# Fitting an antibody to a loop and its neighboring helices

An acidic, polar loop is comfortable in water, and a binder that covers it has to replace the hydrogen bonds it takes away. Helices that mix leucine and valine with charged side chains ask for something else: nonpolar cover that leaves no charge stranded. This site, on a tetratricopeptide repeat protein from a Candidatus Melainabacteria bacterium, posed both problems to an antibody Fv.

Target sequence: MNNIADVVVKAEMLEERGEYRKAERMYKKALVMQEKAVGEDHPELADYLYNLGMIQCALEKNTDAERVLNRLLTLLQDDTTERDYDSQEIVLLLDSIRNGNEEDEIQELQAATA

Starting Fv: VH: EVQLQQSGPELVQPGASVKISCKTSGYSFTKYIIHWVKQSHGKSLEWIGGIRPDDGRTSYKQSFKDKATLTVDKSSSTAYMELNSLTSEDSAVYYCATKNYKYWGQGTLVTVSA VL: DILLTQSPAILSVSPGERVSFSCRASQSVEVYLHWFQQRINGSPRLLIEYFFILASGIPSRFSGSGSGTDFTLTINSVESEDIADYYCQQNYGGTSTFGSGTKLEIK

Here is the predicted structure of the unmutated complex.
């Protein structure tokens, strides 16, 4: 696949079929391609980070999703682009991930002491 | 590296006007709102207004609508604030900031002599 | 305008102590509450965005919590470099206000 649009279409098709690990790999590829085109801090990365973050949440890859969503949140600050998502949605997702990570740590400590 | 470089200190007489510049670099200037903030000596920060560099649309705190005028020059990636009809109450440090106050200028001291 | 009330005006603590700063909004600001540090002669520095998110480059001894109208900034072990003024700021609904600030002093 030689252009970003084809990679994104492939990722979307895989996601719709429930093939989330394969979709994640394609969304990662699309993000890397866009980073090479516009740089790592450009607002045109926002939709690519959103797509990757959402699929990583669906895969329960919370550490990876948190990293990607924090990077996305940085790009959204004072951004003038209208999008189908906003900073509040991303903050609420990050809060949910943070609470889940804390819960997992508590369970691990309890298991170790049992 | 994102940088906001403001113009130097101003000593002005009552009734005069002053125009403060905020030259930006290291990010997509037209994609992010520029905010302006006042800080009188020993006092808190006070939002003056913001400007969308892409179309020049502005938003102002009500108390500053007749005091401040925000503009941009896209070709130089520079934001400006003009303060009119200066009084001693306008003596303050003025900041520009962007990306939801993640990046700040160094401040411009305006002193209105009696 | 949404009023942000910070208390106390001055906090005086010893190095290594835990300190908390309070910010109360006159109405809900949802998640749109942020914290800043300002050292003498310096520009404000973002510490916490969206009440709990630690800004890039900020030491992990800083943390934030709260909801809607009541927000807290915490330094779990104060260091001498933390001498500064601390401000909360809200930007709910596209306008912005700052709290009156709390001065941190180190004994």
């Amino acid at each position: 696949m030689n252009n970003i649009a084809d990679v994104v279409v492939k990722a979307e098709m895989l996601e719709e079929r429930g093939e989330y690990r394969k979709a994640e790999r394609m969304y990662k590829k699309a993000l890397v391609m866009q980073e090479k085109a516009v740089g790592e801090d450009h607002p045109e990365l926002a939709d690519y980070l959103y797509n990757l973050g959402m699929i990583q949440c669906a895969l329960e890859k919370n550490t990876d999703a948190e990293r990607v969503l924090n990077r996305l949140l940085t790009l959204l600050q004072d951004d003038t682009t209208e999008r189908d998502y906003d900073s509040q949605e991303i903050v609420l997702l990050l809060d949910s991930i943070r609470n889940g990570n804390e819960e997992d740590e508590i369970q691990e400590l309890q298991a170790a002491t049992a | 590296e994102v940088q906001l470089q403001q113009s130097g200190p101003e000593l002005v007489q009552p009734g005069a006007s002053v125009k403060i510049s905020c030259k930006t670099s290291g990010y997509s200037f037209t994609k992010y709102i520029i905010h302006w903030v006042k800080q009188s000596h020993g006092k808190s920060l006070e939002w003056i207004g913001g400007i969308r560099p892409d179309d020049g649309r502005t938003s102002y705190k009500q108390s500053f609508k007749d005091k401040a005028t925000l503009t941009v020059d896209k070709s130089s990636s520079t934001a400006y604030m003009e303060l009119n009809s200066l009084t001693s109450e306008d003596s303050a440090v003025y900041y520009c900031a962007t990306k939801n106050y993640k990046y700040w200028g160094q401040g411009t001291l305006v002193t209105v002599s009696a | 305008d949404i009023l942000l009330t910070q208390s106390p005006a001055i906090l005086s603590v010893s190095p290594g102590e835990r300190v908390s700063f309070s910010c109360r909004a006159s109405q809900s600001v949802e998640v749109y509450l942020h914290w800043f540090q300002q050292r003498i002669n310096g520009s404000p520095r973002l510490l916490i965005e969206y009440f709990f998110i630690l800004a890039s480059g900020i030491p992990s001894r800083f943390s934030g919590s709260g909801s809607g109208t009541d927000f807290t900034l915490t330094i779990n072990s104060v260091e001498s470099e933390d001498i500064a003024d601390y401000y909360c700021q809200q930007n709910y609904g596209g306008t912005s206000t700052f709290g009156s600030g709390t001065k941190l002093e180190i004994k």

All structures and binding outcomes here were computed, not measured. Binder residues are marked VH or VL and numbered sequentially along each chain; unmarked residues are the target's. Each variant was built on and compared with the reference, the best design up to that point.

At the start, VH CDR-H1 and CDR-H3 met the target loop around Asp78 and Thr80, while VL lay against the helical residues Leu73, Gln88, Val91 and Leu94.

## Variant 1

VH p.Tyr101Lys / VL p.Tyr50Ile was predicted to impair binding severely, and no reliable complex emerged. VH Tyr101 had only grazed Asp78, but VL Tyr50 had covered Leu73, Ser87 and Val91 and hydrogen-bonded to Gln77. Isoleucine cannot form that side-chain bond, a plausible cost, although the lysine may share the blame.

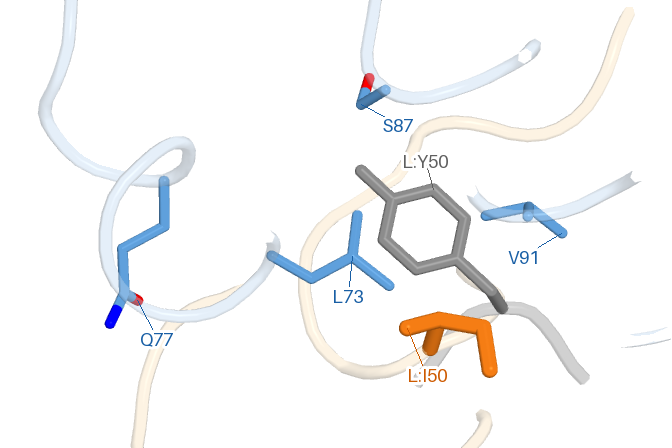
VL p.Tyr50Ile beside Leu73, Gln77, Ser87 and Val91, with the old side chain gray, the new one orange and target residues blue. These views use one predicted model apiece and draw its polar contacts as dashes; only those that persist from model to model count as bonds in the text.

## Variant 2

VH p.Asn100Gly was predicted to improve binding and became the reference. The asparagine's contact and hydrogen bond with Gln77 disappeared, while the backbone bond to Asp78 survived. Lost contacts do not explain a gain; perhaps glycine's flexibility let CDR-H3 settle more easily against the target loop.

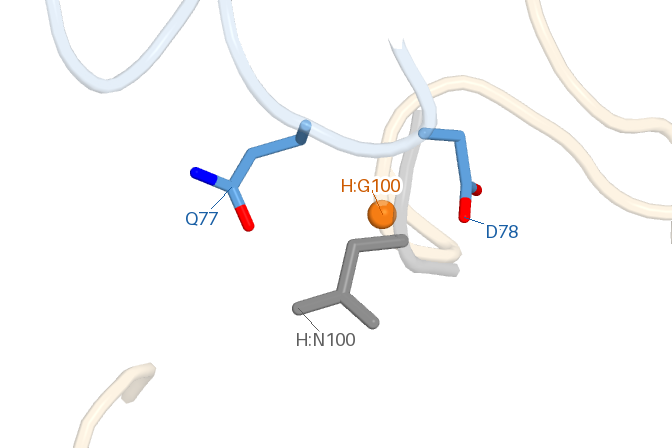
VH p.Asn100Gly with Gln77 and Asp78.

## Variant 3

VH p.Gly100Arg / VL p.Phe52Leu underperformed in silico, and the Fv docked differently. VH Arg100 traded the backbone bond to Asp78 for a salt bridge with Asp95. VL residue 52 left Leu94, Asp95 and Arg98 for Leu73 and Gln77. The new ion pair apparently did not repay the rearrangement.

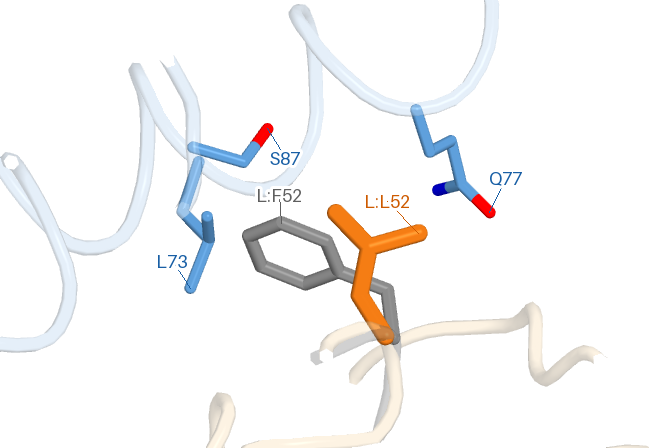
VL p.Phe52Leu near Leu73, Gln77 and Ser87, with the old binder laid onto the new pose.

## Variant 4

With VH p.Gly100Ser, the Fv was much less likely to bind, by the model. Glycine had bonded to Asp78 through its backbone; serine gave no dependable pose. Size alone cannot explain this, since the larger asparagine had been accommodated.

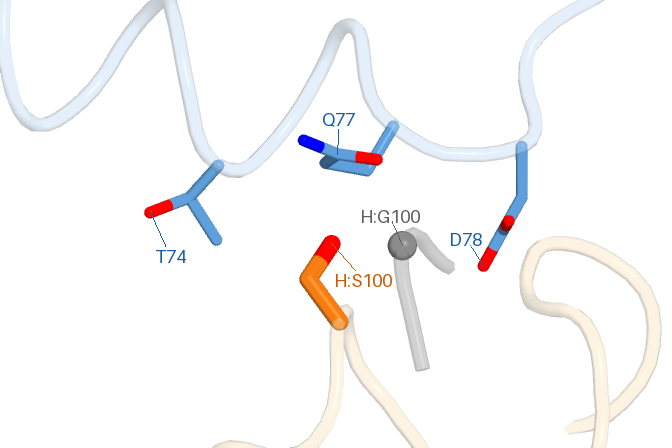
VH p.Gly100Ser with Thr74, Gln77 and Asp78.

## Variant 5

VH p.Lys102Asn / VL p.Phe52Glu was predicted to be very harmful, leaving the complex unresolved. VH Lys102 had brushed Thr74, and VL Phe52 had rested against Leu94, Asp95 and Arg98. A carboxylate would cover leucine poorly and might repel Asp95, though neither replacement was tested alone.

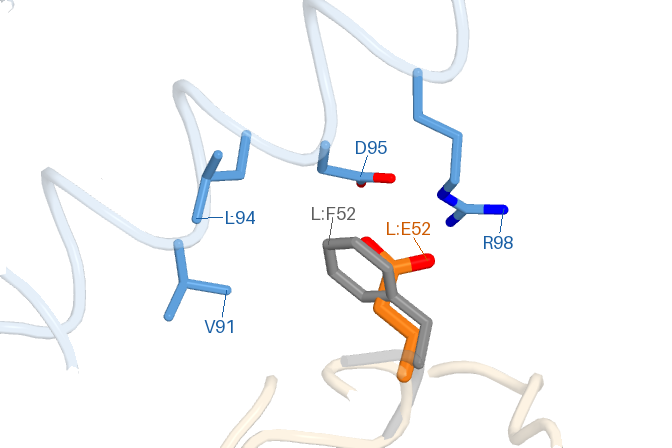
VL p.Phe52Glu near Val91, Leu94, Asp95 and Arg98, with the variant laid onto the earlier pose.

## Variant 6

VH p.Ser28Arg / VH p.Arg52Glu was predicted to bind far more weakly. VH Ser28 had touched Pro43 and hydrogen-bonded to His42; in a changed pose, the arginine paired with Asp104 instead. VH residue 52 lost Thr80, possibly because glutamate is unwelcome beside an acidic loop.

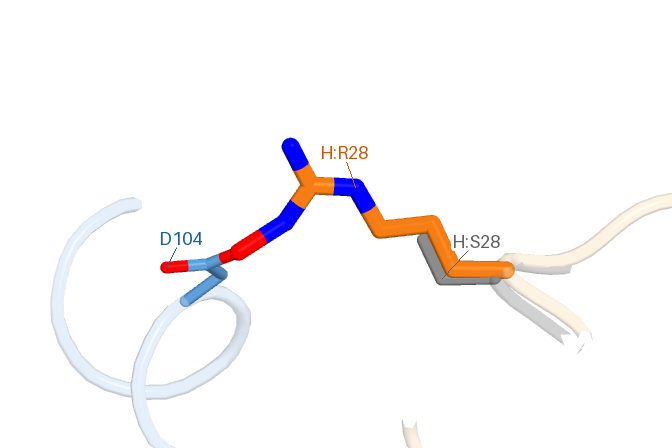
VH p.Ser28Arg with Asp104, the old binder laid onto the new pose.

## Variant 7

VL p.Phe51Asp badly underperformed in silico and yielded no trustworthy pose. The ring had only skimmed Asp95 and Arg98, so direct contacts hardly account for this. Aspartate may have repelled Asp95 or unsettled CDR-L2 between VL Tyr50 and VL Phe52.

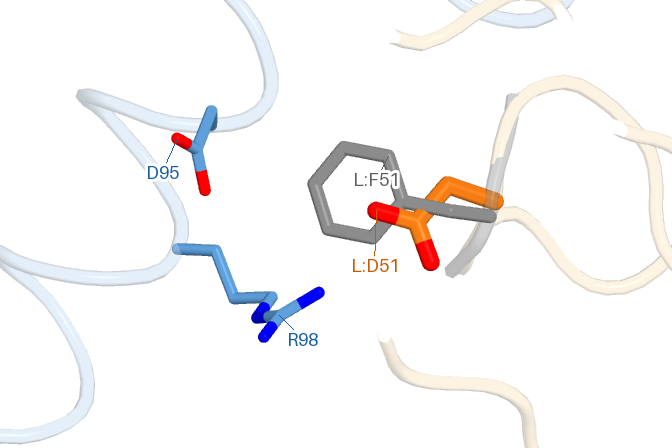
VL p.Phe51Asp with Asp95 and Arg98.

## Variant 8

VH p.Thr30Pro / VL p.Tyr32Phe was predicted to be harmless but no help, so the reference stayed. VH residue 30 remained marginal to Thr80, which gained contact with VH Ile33. VL Phe32 still leaned on Gln88 without tyrosine's hydrogen bond, suggesting that the hydroxyl was dispensable.

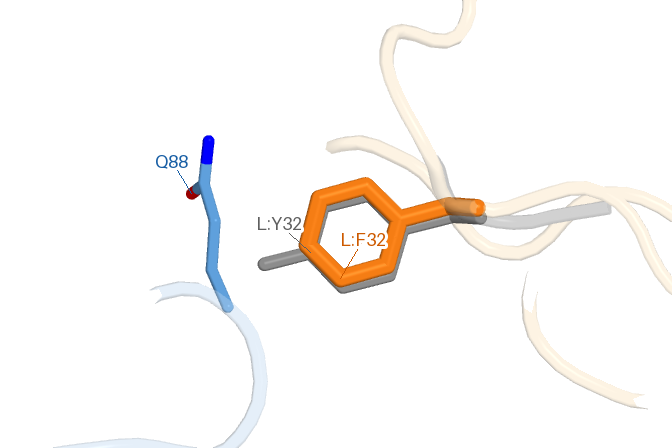
VL p.Tyr32Phe with Gln88.

## Variant 9

VH p.Ile33Pro / VL p.Tyr32Asn was predicted to impair binding greatly. Proline has no amide hydrogen, and although it still touched Asp78, isoleucine's backbone bond to that residue vanished. VH Lys31 also lost its bonds to Thr80, and VL Asn32 let go of Gln88. New contacts, including a salt bridge from VH Lys99 to Asp41, apparently could not compensate.

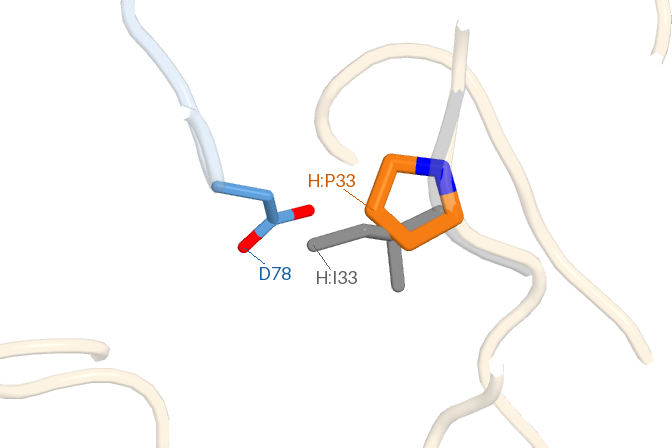
VH p.Ile33Pro with Asp78, the old binder laid onto the new pose.

## Variant 10

VH p.Lys31Arg / VH p.Lys102Arg outperformed the reference in silico, and both replacements were carried forward. VH Arg31 preserved the Pro43 contact and backbone bonds to Thr80, despite nearing the like-charged Arg83. VH Arg102 settled against Thr74, which lysine had scarcely reached, while VH Tyr32 lost Gln77. Better coverage of Thr74 may have helped, but the credit belongs to the pair.

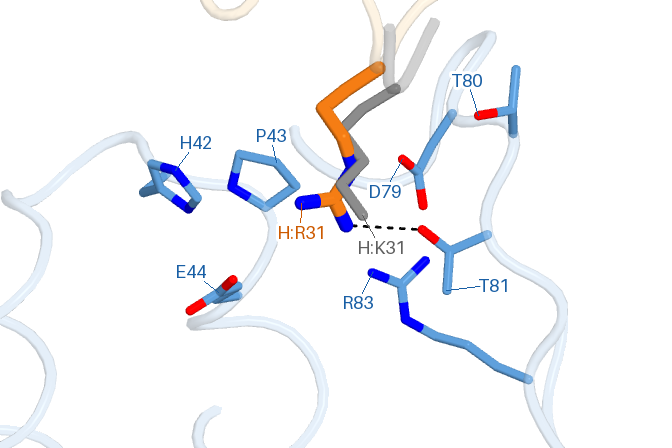
VH p.Lys31Arg amid His42, Pro43, Glu44, Asp79, Thr80, Thr81 and Arg83.

## Variant 11

VH p.Tyr32Thr / VL p.Phe52Trp made binding much less likely, by the model. VH Tyr32 had spanned Pro43, Asp78 and Asp79, whereas threonine made no lasting contact. VL Trp52 kept Leu94, Asp95 and Arg98 but lost Val91, and VL Glu30 lost its hydrogen bond to Gln88. The missing tyrosine seems the larger disruption, though it was not isolated.

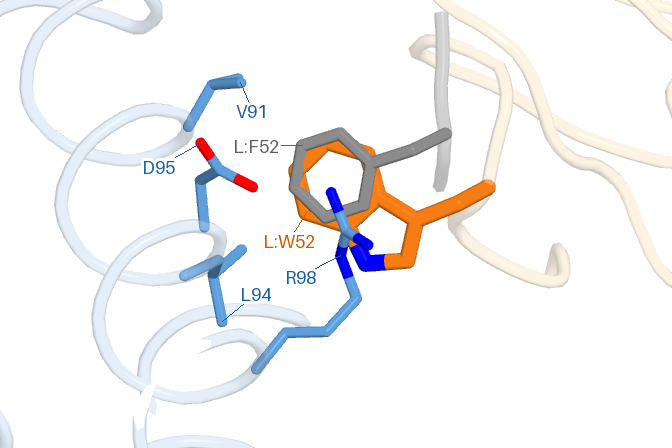
VL p.Phe52Trp with Val91, Leu94, Asp95 and Arg98.

## Variant 12

On its own, VH p.Tyr32Arg was predicted to be very harmful. Arginine might seem suited to Asp78 and Asp79, yet it left them and Pro43 to pair with Asp41, as VH Lys99 also did. VH Arg31 lost a bond to Thr80, and VL Glu30 its bond to Gln88. This pocket appears to value a ring's shape over complementary charge.

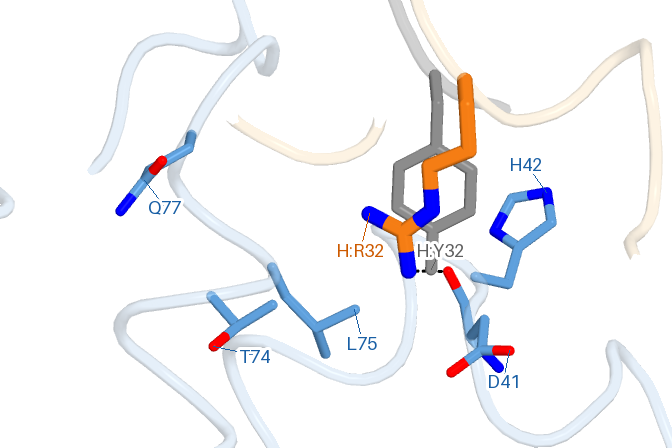
VH p.Tyr32Arg near Asp41, His42, Thr74, Leu75 and Gln77, with the old binder laid onto the new pose.

## Variant 13

VH p.Ile33Leu / VL p.Tyr92Leu left predicted binding essentially unchanged and was not kept. VH Leu33 retained the backbone bond and contact with Asp78 and also reached Thr80. VL residue 92 stayed uninvolved. Elsewhere, VL Glu30 released Gln88 and VL Phe52 released Val91, perhaps offsetting any gain.

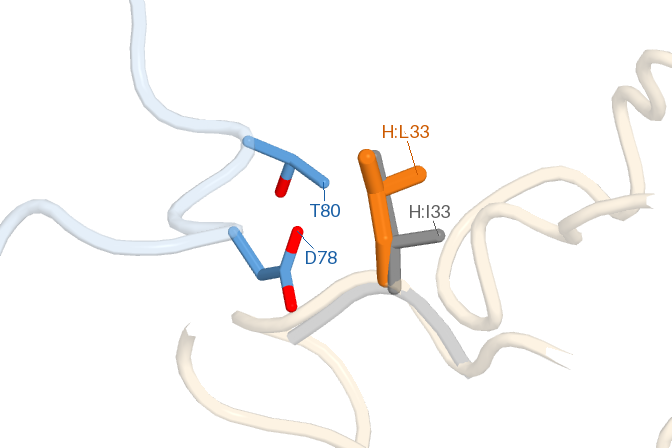
VH p.Ile33Leu with Asp78 and Thr80.

## Variant 14

VL p.Phe52Arg was predicted to bind much more weakly. Arginine formed salt bridges with Asp95 and Glu102 and hydrogen bonds with Asn99 and Arg98, but abandoned Val91 and Leu94 and brought its charge close to Arg98. Exposed polar bonds compete with water, and they probably could not replace the ring's hydrophobic cover.

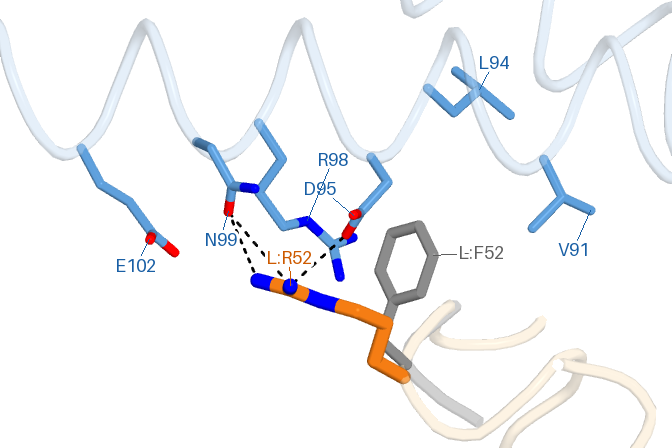
VL p.Phe52Arg among Val91, Leu94, Asp95, Arg98, Asn99 and Glu102.

## Variant 15

VH p.Asp54His was predicted to impair binding sharply. Aspartate had lain at the fringe of Thr80; histidine held no stable contact, and the pose changed. So faint an original contact leaves the loss unexplained.

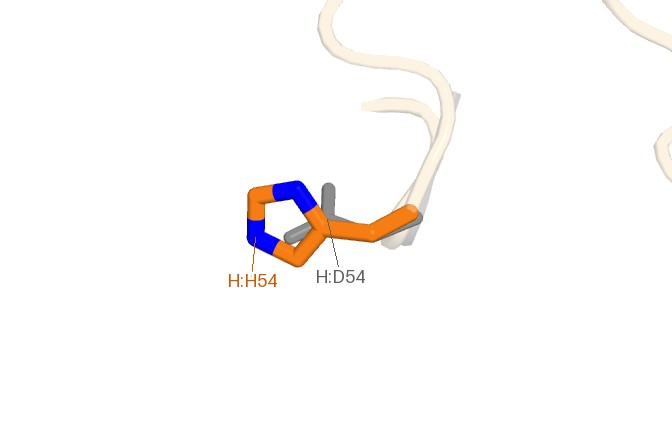
VH p.Asp54His, with the old binder laid onto the new pose and no target residue close enough to draw.

## Variant 16

VH p.Ile33Leu / VL p.Phe52Arg underperformed by a wide margin in silico. VH Leu33 again held Asp78 and added Thr80. VL Arg52 again paired with Asp95, approached Arg98 and left Val91 and Leu94. Given variants 13 and 14, the arginine was the likely cause.

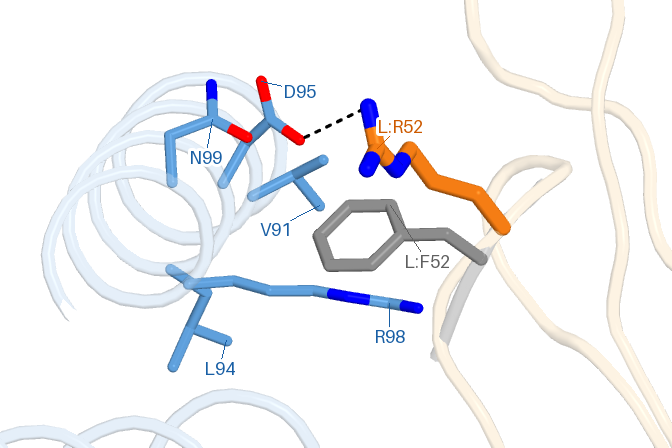
VL p.Phe52Arg with Val91, Leu94, Asp95, Arg98 and Asn99.

## Variant 17

VH p.Tyr32Arg / VL p.Phe52Arg was far less likely to bind, by the model, and no credible pose was found. Each replacement had been unfavorable alone. Together they removed the rings at Pro43 and at Val91 and Leu94, presumably weakening both ends of the interface.

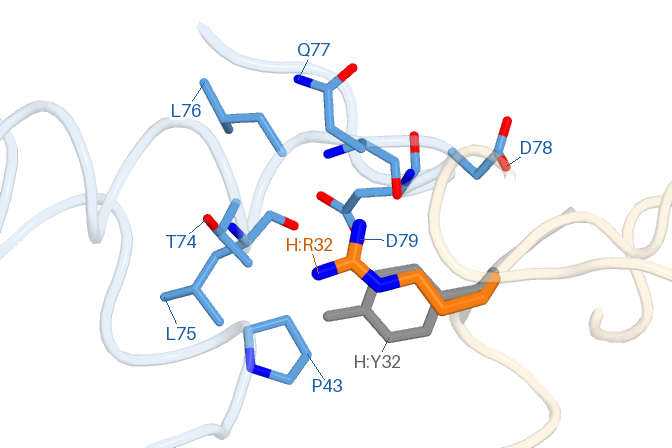
VH p.Tyr32Arg near Pro43 and the stretch from Thr74 to Asp79, with the variant laid onto the earlier pose.

## What this target wants

The best design was variant 10, carrying VH p.Lys31Arg / VH p.Asn100Gly / VH p.Lys102Arg. It was predicted to bind far more tightly than the starting Fv, with moderate confidence in the modelled interface.

Final Fv: VH: EVQLQQSGPELVQPGASVKISCKTSGYSFTRYIIHWVKQSHGKSLEWIGGIRPDDGRTSYKQSFKDKATLTVDKSSSTAYMELNSLTSEDSAVYYCATKGYRYWGQGTLVTVSA VL: DILLTQSPAILSVSPGERVSFSCRASQSVEVYLHWFQQRINGSPRLLIEYFFILASGIPSRFSGSGSGTDFTLTINSVESEDIADYYCQQNYGGTSTFGSGTKLEIK

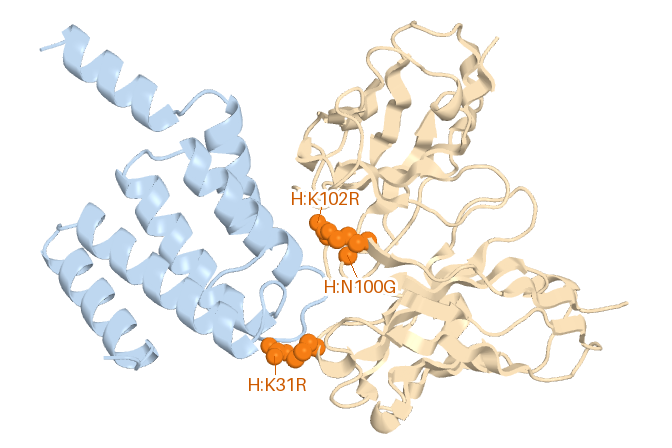
The final complex, with the target pale blue, the binder pale orange and side chains that differ from the start as orange spheres.

At the loop, the predictions favor backbone hydrogen bonding: VH Arg31 to Thr80, and VH Ile33, Lys99 and Gly100 to Asp78, supported by VH His35. They prefer glycine at VH 100 and, as a pair, arginines at VH 31 and 102. VH 33 suits isoleucine or leucine, with proline a likely liability.

They also favor keeping the aromatic anchors: VH Tyr32 against Pro43 and the loop, VL Tyr50 at Leu73, Gln77 and Val91, and VL Phe52 over Val91 and Leu94. Even the lightly engaged VL Phe51 and VH Asp54 appear best retained. Above all, the predictions discourage trading these rings for charged side chains, because new salt bridges did not make up for the lost fit.